# Tuning a nanobody against an eL8-family protein

The nanobody covers a mostly helical surface on its target, a ribosomal protein eL8/eL30/eS12/Gadd45 domain-containing protein from Clostridia. Exposed hydrophobic side chains lie among charged ones here, including several arginines.

Target sequence: MEIKNNTRLYGMLGFAMRAGRVIIGTEIVCSSMSRRGKDSPKLVLVSFTASAGTKKKVLTKSEFYHIDCIVIDIDSGELGRLLGKTYAPTVIAITDERFADEIKRAIGSDNQGGDQ

Starting nanobody: EVQLQASGGGFVQPGGSLRLSCAASGSTSNIFAMGWFRQAPGKEREFVSAILLDRSGTSYYADSVKGRFTISRDNSKNTVYLQMNSLRAEDTATYYCAPFRNFSPGEPYDYWGQGTQVTVSS

The predicted pose of the binder on its target:
Amino acid sequence: MEIKNNTRLYGMLGFAMRAGRVIIGTEIVCSSMSRRGKDSPKLVLVSFTASAGTKKKVLTKSEFYHIDCIVIDIDSGELGRLLGKTYAPTVIAITDERFADEIKRAIGSDNQGGDQ
Amino acid sequence: EVQLQASGGGFVQPGGSLRLSCAASGSTSNIFAMGWFRQAPGKEREFVSAILLDRSGTSYYADSVKGRFTISRDNSKNTVYLQMNSLRAEDTATYYCAPFRNFSPGEPYDYWGQGTQVTVSS
């Protein structure tokens, strides 16, 4: 039975947001990538609904700063709802390594769950 | 549905200790973590600590409480604890526990349980 394979990802994003470990917005995320320390981005997530230009910009900049960046199968409207926003962000960053690890694990589990 | 009960609050002097408990009952199968938030009068609710309910037991802390607070769980019970040491006046707040659960797309966001008052005063 292959249902709700991404439910852990959704839960972890809500968790990270409630814990204050999420940066929201393309411009803010991109400008924060040069920072160092515990408040710097550890994982960048890009909604699949982001424009091709936005995806390229964010992926390229993340690579330059050696920050993991993943395009996720969540549209920007749903991403906004998960984060408690009334707008539809296309780019966010996780600023805590432990949350980032769990989110990457959840994304990998969703990929593996696709076979089940 | 899940029900959470926070308890263990009280009055303590600065430097004192308290241990809060959060017991979960009802439908707990989709909860992957439990955590603590606090709200002081006139301030927004803020994250304090959380623990994953998987085998790792990975813990998270707000910077303001690191080194002073320890979150733990009882594996034989759906209960998490927050050991609060070296309490300061700034820790005075109502403390809430909350579940973190898996959702499907479009499901409503989680809600808060009842809180327990912690007052740190000389």

All structures and binding effects here are computed, with nothing measured experimentally. Numbering runs sequentially along each chain instead of following an antibody scheme. Every mutation is in the binder, whose variable loops are CDR1, CDR2 and CDR3, and each variant is built from and compared with the running best.

## Y109->R

Problem: Can arginine replace this CDR3 tyrosine?

Solution: Y109->R is expected to hurt. The tyrosine only grazes target G14, R18 and L82, yet the variant cannot be placed reliably. A positive charge beside target R18 may be repelled.

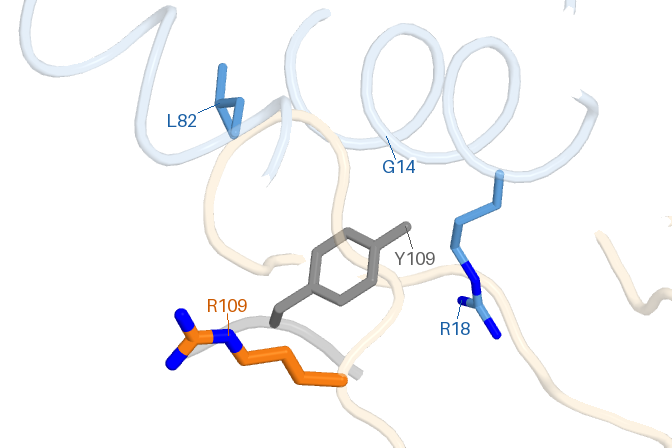
Y109->R overlaid on the earlier pose near target G14, R18 and L82, with the old side chain gray, the new one orange and target residues blue. Each close-up shows one of several predicted models, with close polar atoms joined by dashes; some don't hold up in repeat predictions, and the text doesn't count them.

## F103->L

Problem: What happens when a CDR3 ring gives way to leucine?

Solution: F103->L is expected to help, and becomes the running best. Phenylalanine rests against target Y10 and L82, whereas leucine meets Y10 and G11 and forms a backbone-to-backbone hydrogen bond with target T7. The smaller side chain may let the backbones approach.

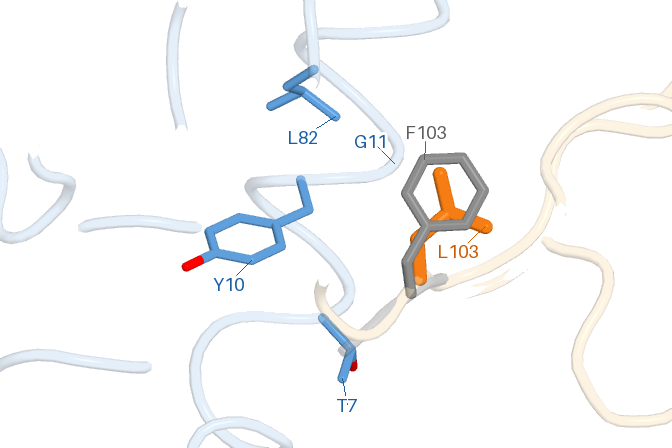
F103->L beside target T7, Y10, G11 and L82.

## F32->G

Problem: How does CDR1 fare without this side chain?

Solution: F32->G is expected to hurt badly. The ring lies across target R8, G11, M12 and F15, and without it no dependable pose emerges. Glycine probably leaves this hydrophobic patch uncovered and loosens the loop.

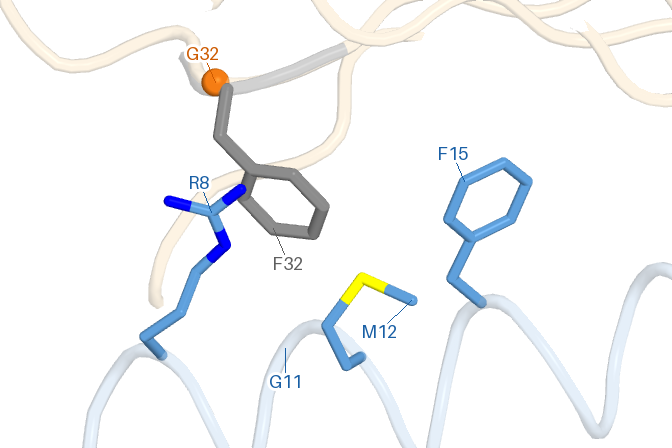
F32->G overlaid on the earlier pose, with target R8, G11, M12 and F15.

## L103->V

Problem: Does a shorter branch suit position 103?

Solution: L103->V is expected to make little difference, so leucine stays. Valine loses the packing against target Y10 and G11 but keeps the backbone bond to T7, which may matter more. New contacts from binder A33 to target F15 and binder E107 to target R81 could also compensate.

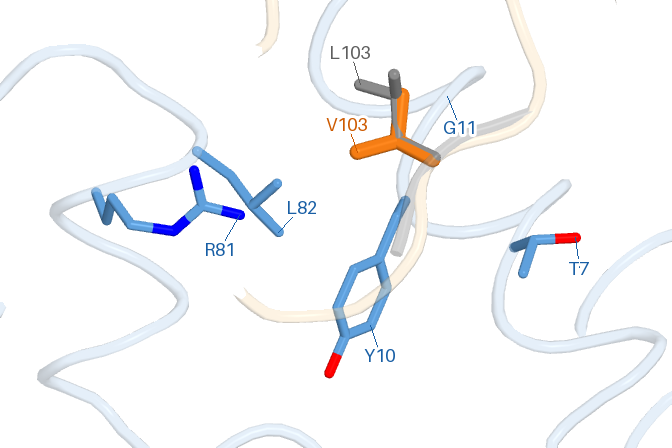
L103->V among target T7, Y10, G11, R81 and L82.

## S59->Q

Problem: What does a longer polar side chain do in CDR2?

Solution: S59->Q is expected to be neutral and is not kept. Both residues hydrogen-bond to target R98 through their backbone, which likely makes the side chain unimportant.

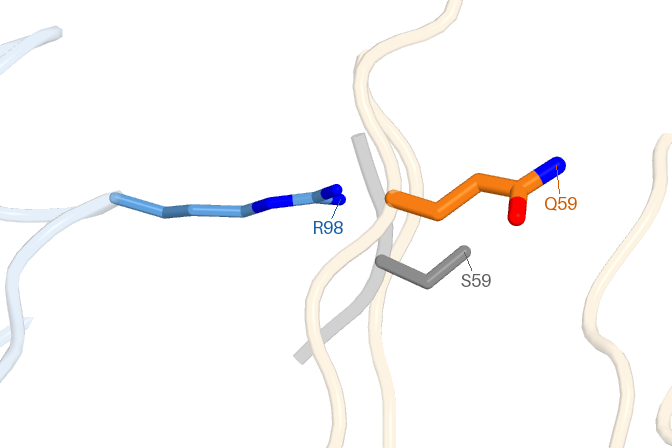
S59->Q beside target R98.

## A33->W and Y109->W

Problem: How do tryptophans in CDR1 and CDR3 affect the fit?

Solution: Together, A33->W and Y109->W are expected to hurt. Binder A33 only brushes target F15, while W33 presses against M12 and F15. Binder W109 reaches target L83 and G84, keeping contact with G14 and R18 but losing tyrosine's hydrogen bond to the F15 backbone.

Meanwhile, binder F32 loses target M12 and F15. The added bulk may displace useful packing, though neither mutation can be blamed alone.

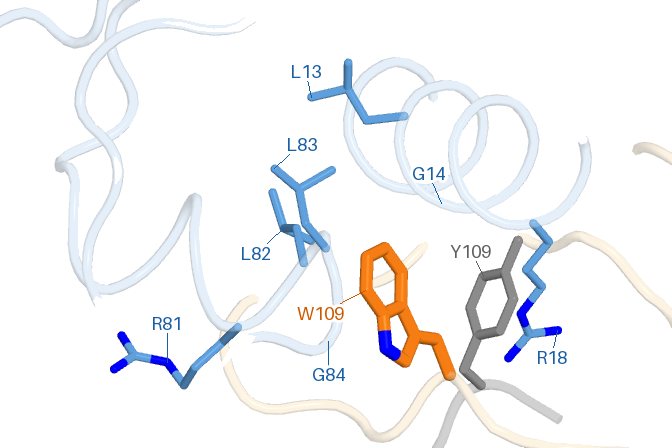
Y109->W with target residues including G14, R18, L83 and G84.

## F32->L and F100->L

Problem: Can leucines stand in for two interface phenylalanines?

Solution: F32->L with F100->L is expected to hurt severely, leaving no trustworthy pose. Both rings touch target F15, with binder F32 also covering target M12 and binder F100 meeting target R18. Leucine is hydrophobic but may lack the broad, flat face needed at one or both sites.

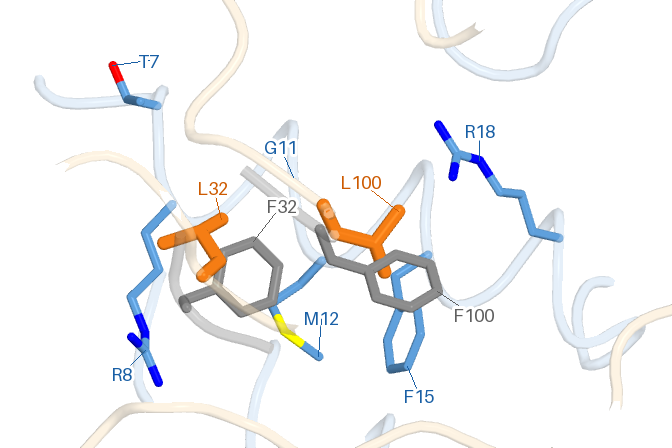
F32->L and F100->L with target residues including R8, M12, F15 and R18.

## F100->L and R101->L

Problem: What about adjacent leucines in CDR3?

Solution: F100->L plus R101->L is expected to hurt greatly, and the binder's placement becomes uncertain. Binder R101 only skims target G11, so losing the F100 ring against target F15 and R18 is the likelier cause, although that mutation is not isolated.

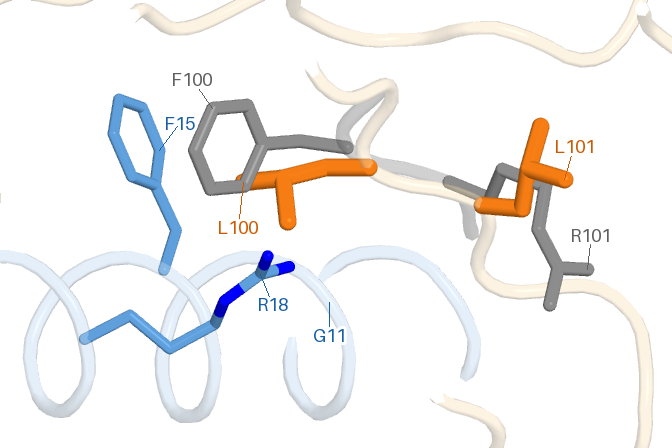
F100->L and R101->L overlaid on the earlier pose, with target G11, F15 and R18.

## N102->F

Problem: Does an aromatic ring suit this polar CDR3 position?

Solution: N102->F is expected to hurt. Either residue contacts target T7 and R8, but binder F32 now loses target R8 and binder L103 loses target G11. The ring may crowd its neighbors, despite a new contact between binder A33 and target F15.

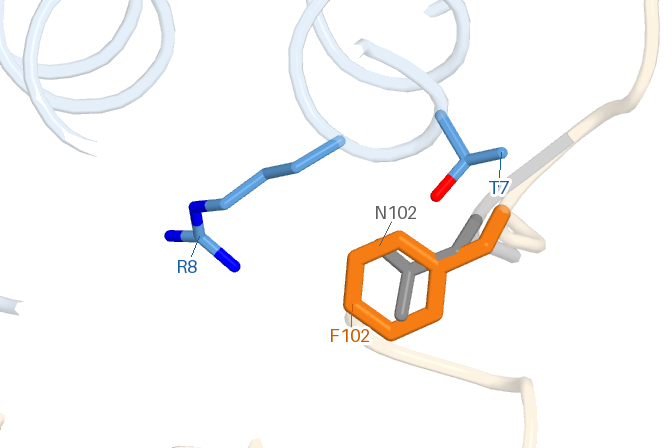
N102->F beside target T7 and R8.

## R55->S and T58->F

Problem: What follows when CDR2 loses a charge and gains a ring?

Solution: R55->S with T58->F is expected to help greatly, and both enter the running best. Threonine touches only target R98, whereas phenylalanine spans M12, F15, R98, F99 and E102, bridging two helices. Binder position 55 makes no lasting contact before or after.

The pose shifts. Binder L52 gains target M12 and F15, and binder S56 hydrogen-bonds to target R8, while binder F32 releases target R8 and M12. Burying the new ring plausibly explains the gain, but removing a positive charge near an arginine-rich surface may contribute.

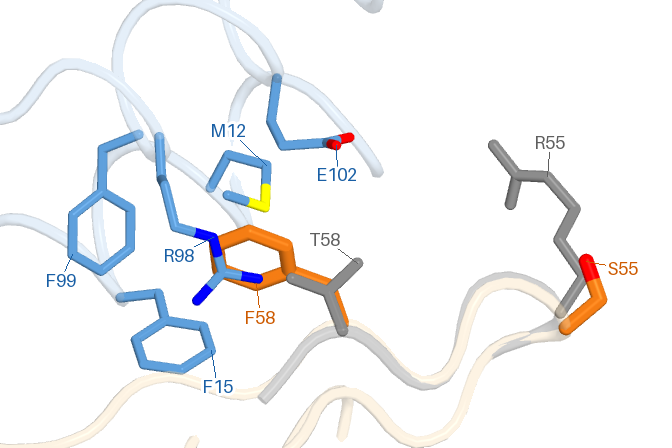
T58->F and R55->S, with the old binder overlaid on the new pose near target M12, F15, R98, F99 and E102.

## D54->N

Problem: Can a neutral amide replace this CDR2 acid?

Solution: D54->N is expected to hurt sharply. Aspartate forms a salt bridge with target R8, while asparagine finds no stable partner. The pose shifts, and binder S56 also loses its bond to R8. Since the two side chains are similar in size, the charge probably anchors the loop.

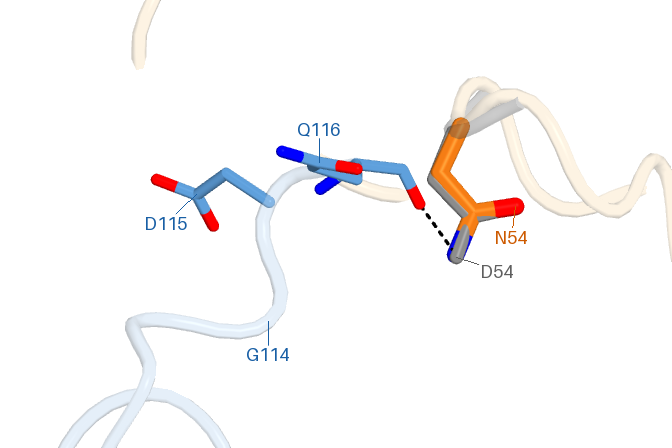
D54->N, with the old binder overlaid on the new pose and target G114, D115 and Q116 drawn.

## Y109->D and D110->N

Problem: What if a negative charge moves one position along CDR3?

Solution: Y109->D with D110->N is expected to hurt. Binder Y109 lies against target R18, L83 and G84 and bonds to R18 through its backbone, while binder D110 forms a salt bridge with that arginine. Neither replacement holds a contact, so either loss could be responsible.

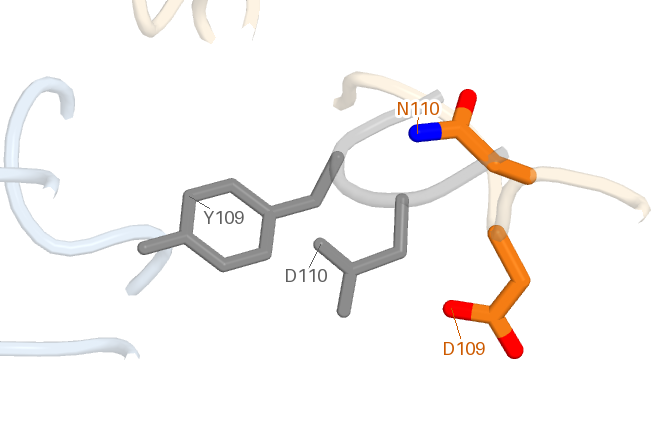
Y109->D and D110->N, with the old binder overlaid on the new pose and no target residue close enough to draw.

## L103->F

Problem: How does the original phenylalanine fare in the shifted pose?

Solution: L103->F is expected to change little, and leucine remains. By now leucine only grazes target R81, and phenylalanine's fuller contact there brings no clear benefit. Leucine's earlier advantage apparently depends on the earlier pose.

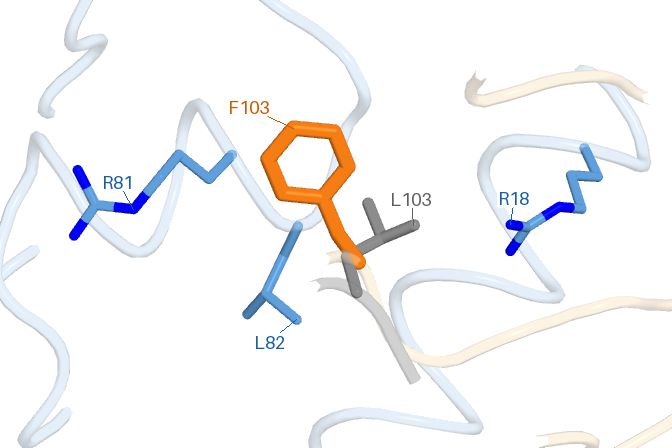
L103->F near target R18, R81 and L82.

## D110->K

Problem: What does reversing this CDR3 charge do?

Solution: D110->K is expected to hurt. The salt bridge to target R18 disappears, lysine finds no lasting partner, and binder Y109 loses its packing against R18. Repulsion between like charges may add to the cost.

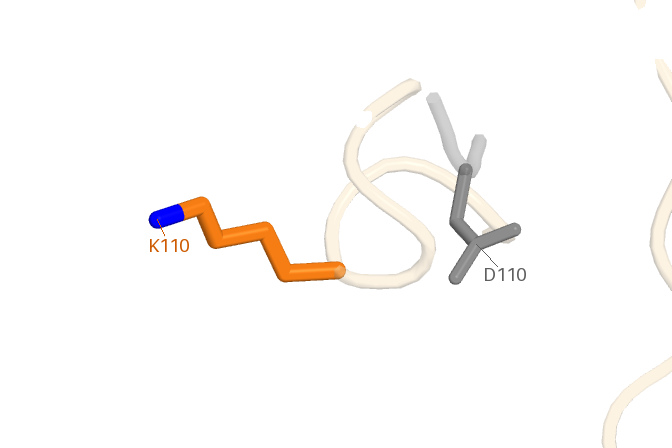
D110->K, with the old binder overlaid on the new pose and no target residue within drawing range.

## S104->D and P105->S

Problem: Do aspartate and serine suit CDR3 near target R81?

Solution: S104->D and P105->S together are expected to hurt. Both original residues lightly touch target R81. Aspartate merely brushes R81 and L82, forming no salt bridge, and the new serine has no consistent contact. These contacts explain little, though losing proline's rigidity could matter.

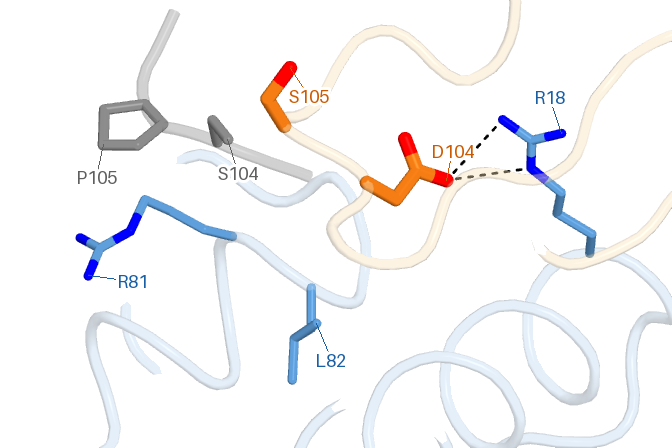
S104->D and P105->S, with the old binder overlaid on the new pose near target R18, R81 and L82.

## L52->A

Problem: What happens when this CDR2 leucine is trimmed?

Solution: L52->A is expected to help, and joins the running best. Leucine covers target M12 and F15, while alanine scarcely reaches F15. Binder F47 loses target F15, but binder A33 gains it, and binder F32 recovers target R8 and M12. Alanine may make room for CDR1 to settle.

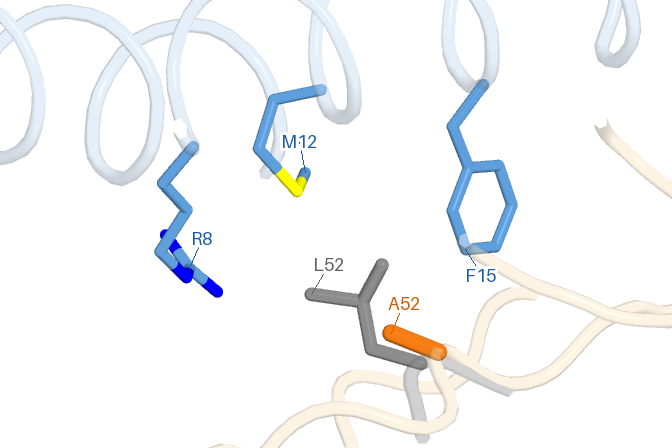
L52->A beside target R8, M12 and F15.

## N30->L and F58->R

Problem: How do a CDR1 leucine and a CDR2 arginine fare together?

Solution: N30->L with F58->R is expected to hurt heavily, yielding no reliable pose. Binder N30 has no regular contact, whereas binder F58 touches target M12, F15, R98, F99 and E102. A positive charge in that partly hydrophobic site beside R98 is the likelier culprit, although the mutations are not separated.

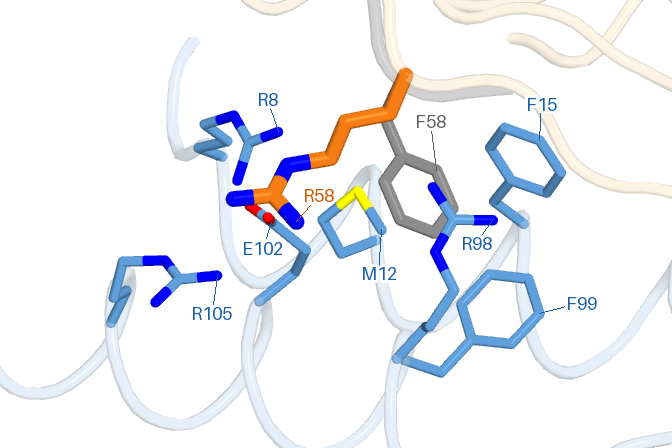
F58->R overlaid on the earlier pose, with target residues including M12, F15, R98, F99 and E102.

## What this target wants from a binder

The overall best carries L52->A, R55->S, T58->F and F103->L, which together are expected to help greatly relative to the start.

Final nanobody: EVQLQASGGGFVQPGGSLRLSCAASGSTSNIFAMGWFRQAPGKEREFVSAIALDSSGFSYYADSVKGRFTISRDNSKNTVYLQMNSLRAEDTATYYCAPFRNLSPGEPYDYWGQGTQVTVSS

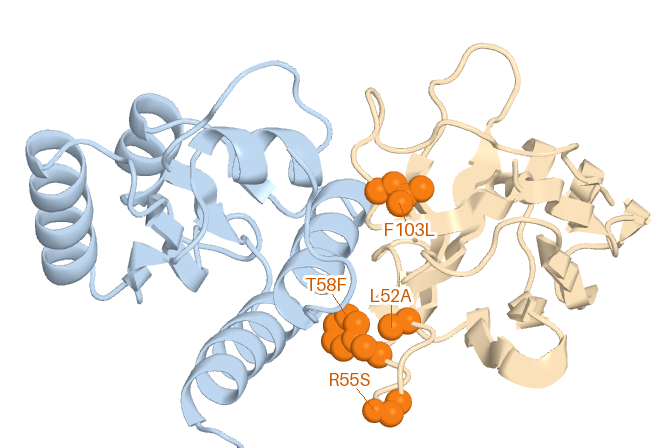
The final complex, with the target pale blue, the binder pale orange and side chains that differ from the start as orange spheres.

The predictions favor aromatic rings at binder positions 32, 58 and 100, surrounding target F15, with a small residue at 52. The evidence is most direct for 32 and 52, since 58 and 100 change only in paired mutations.

They also favor partners for the target's arginines. Binder D54 and S56 engage target R8, and binder Y109 lies against target R18. Aspartate is preferred at binder position 110, although its salt bridge to R18 is not among the final contacts. In the framework, the untested Y60 hydrogen-bonds to target R21 and D96, and the untested D63 pairs with target R21 and K38.

Binder positions 59 and 103 tolerate some variation. Elsewhere, the predictions argue against shrinking the central rings, neutralizing D54, placing positive charges at 58, 109 or 110, and adding bulk that pushes F32 off the target.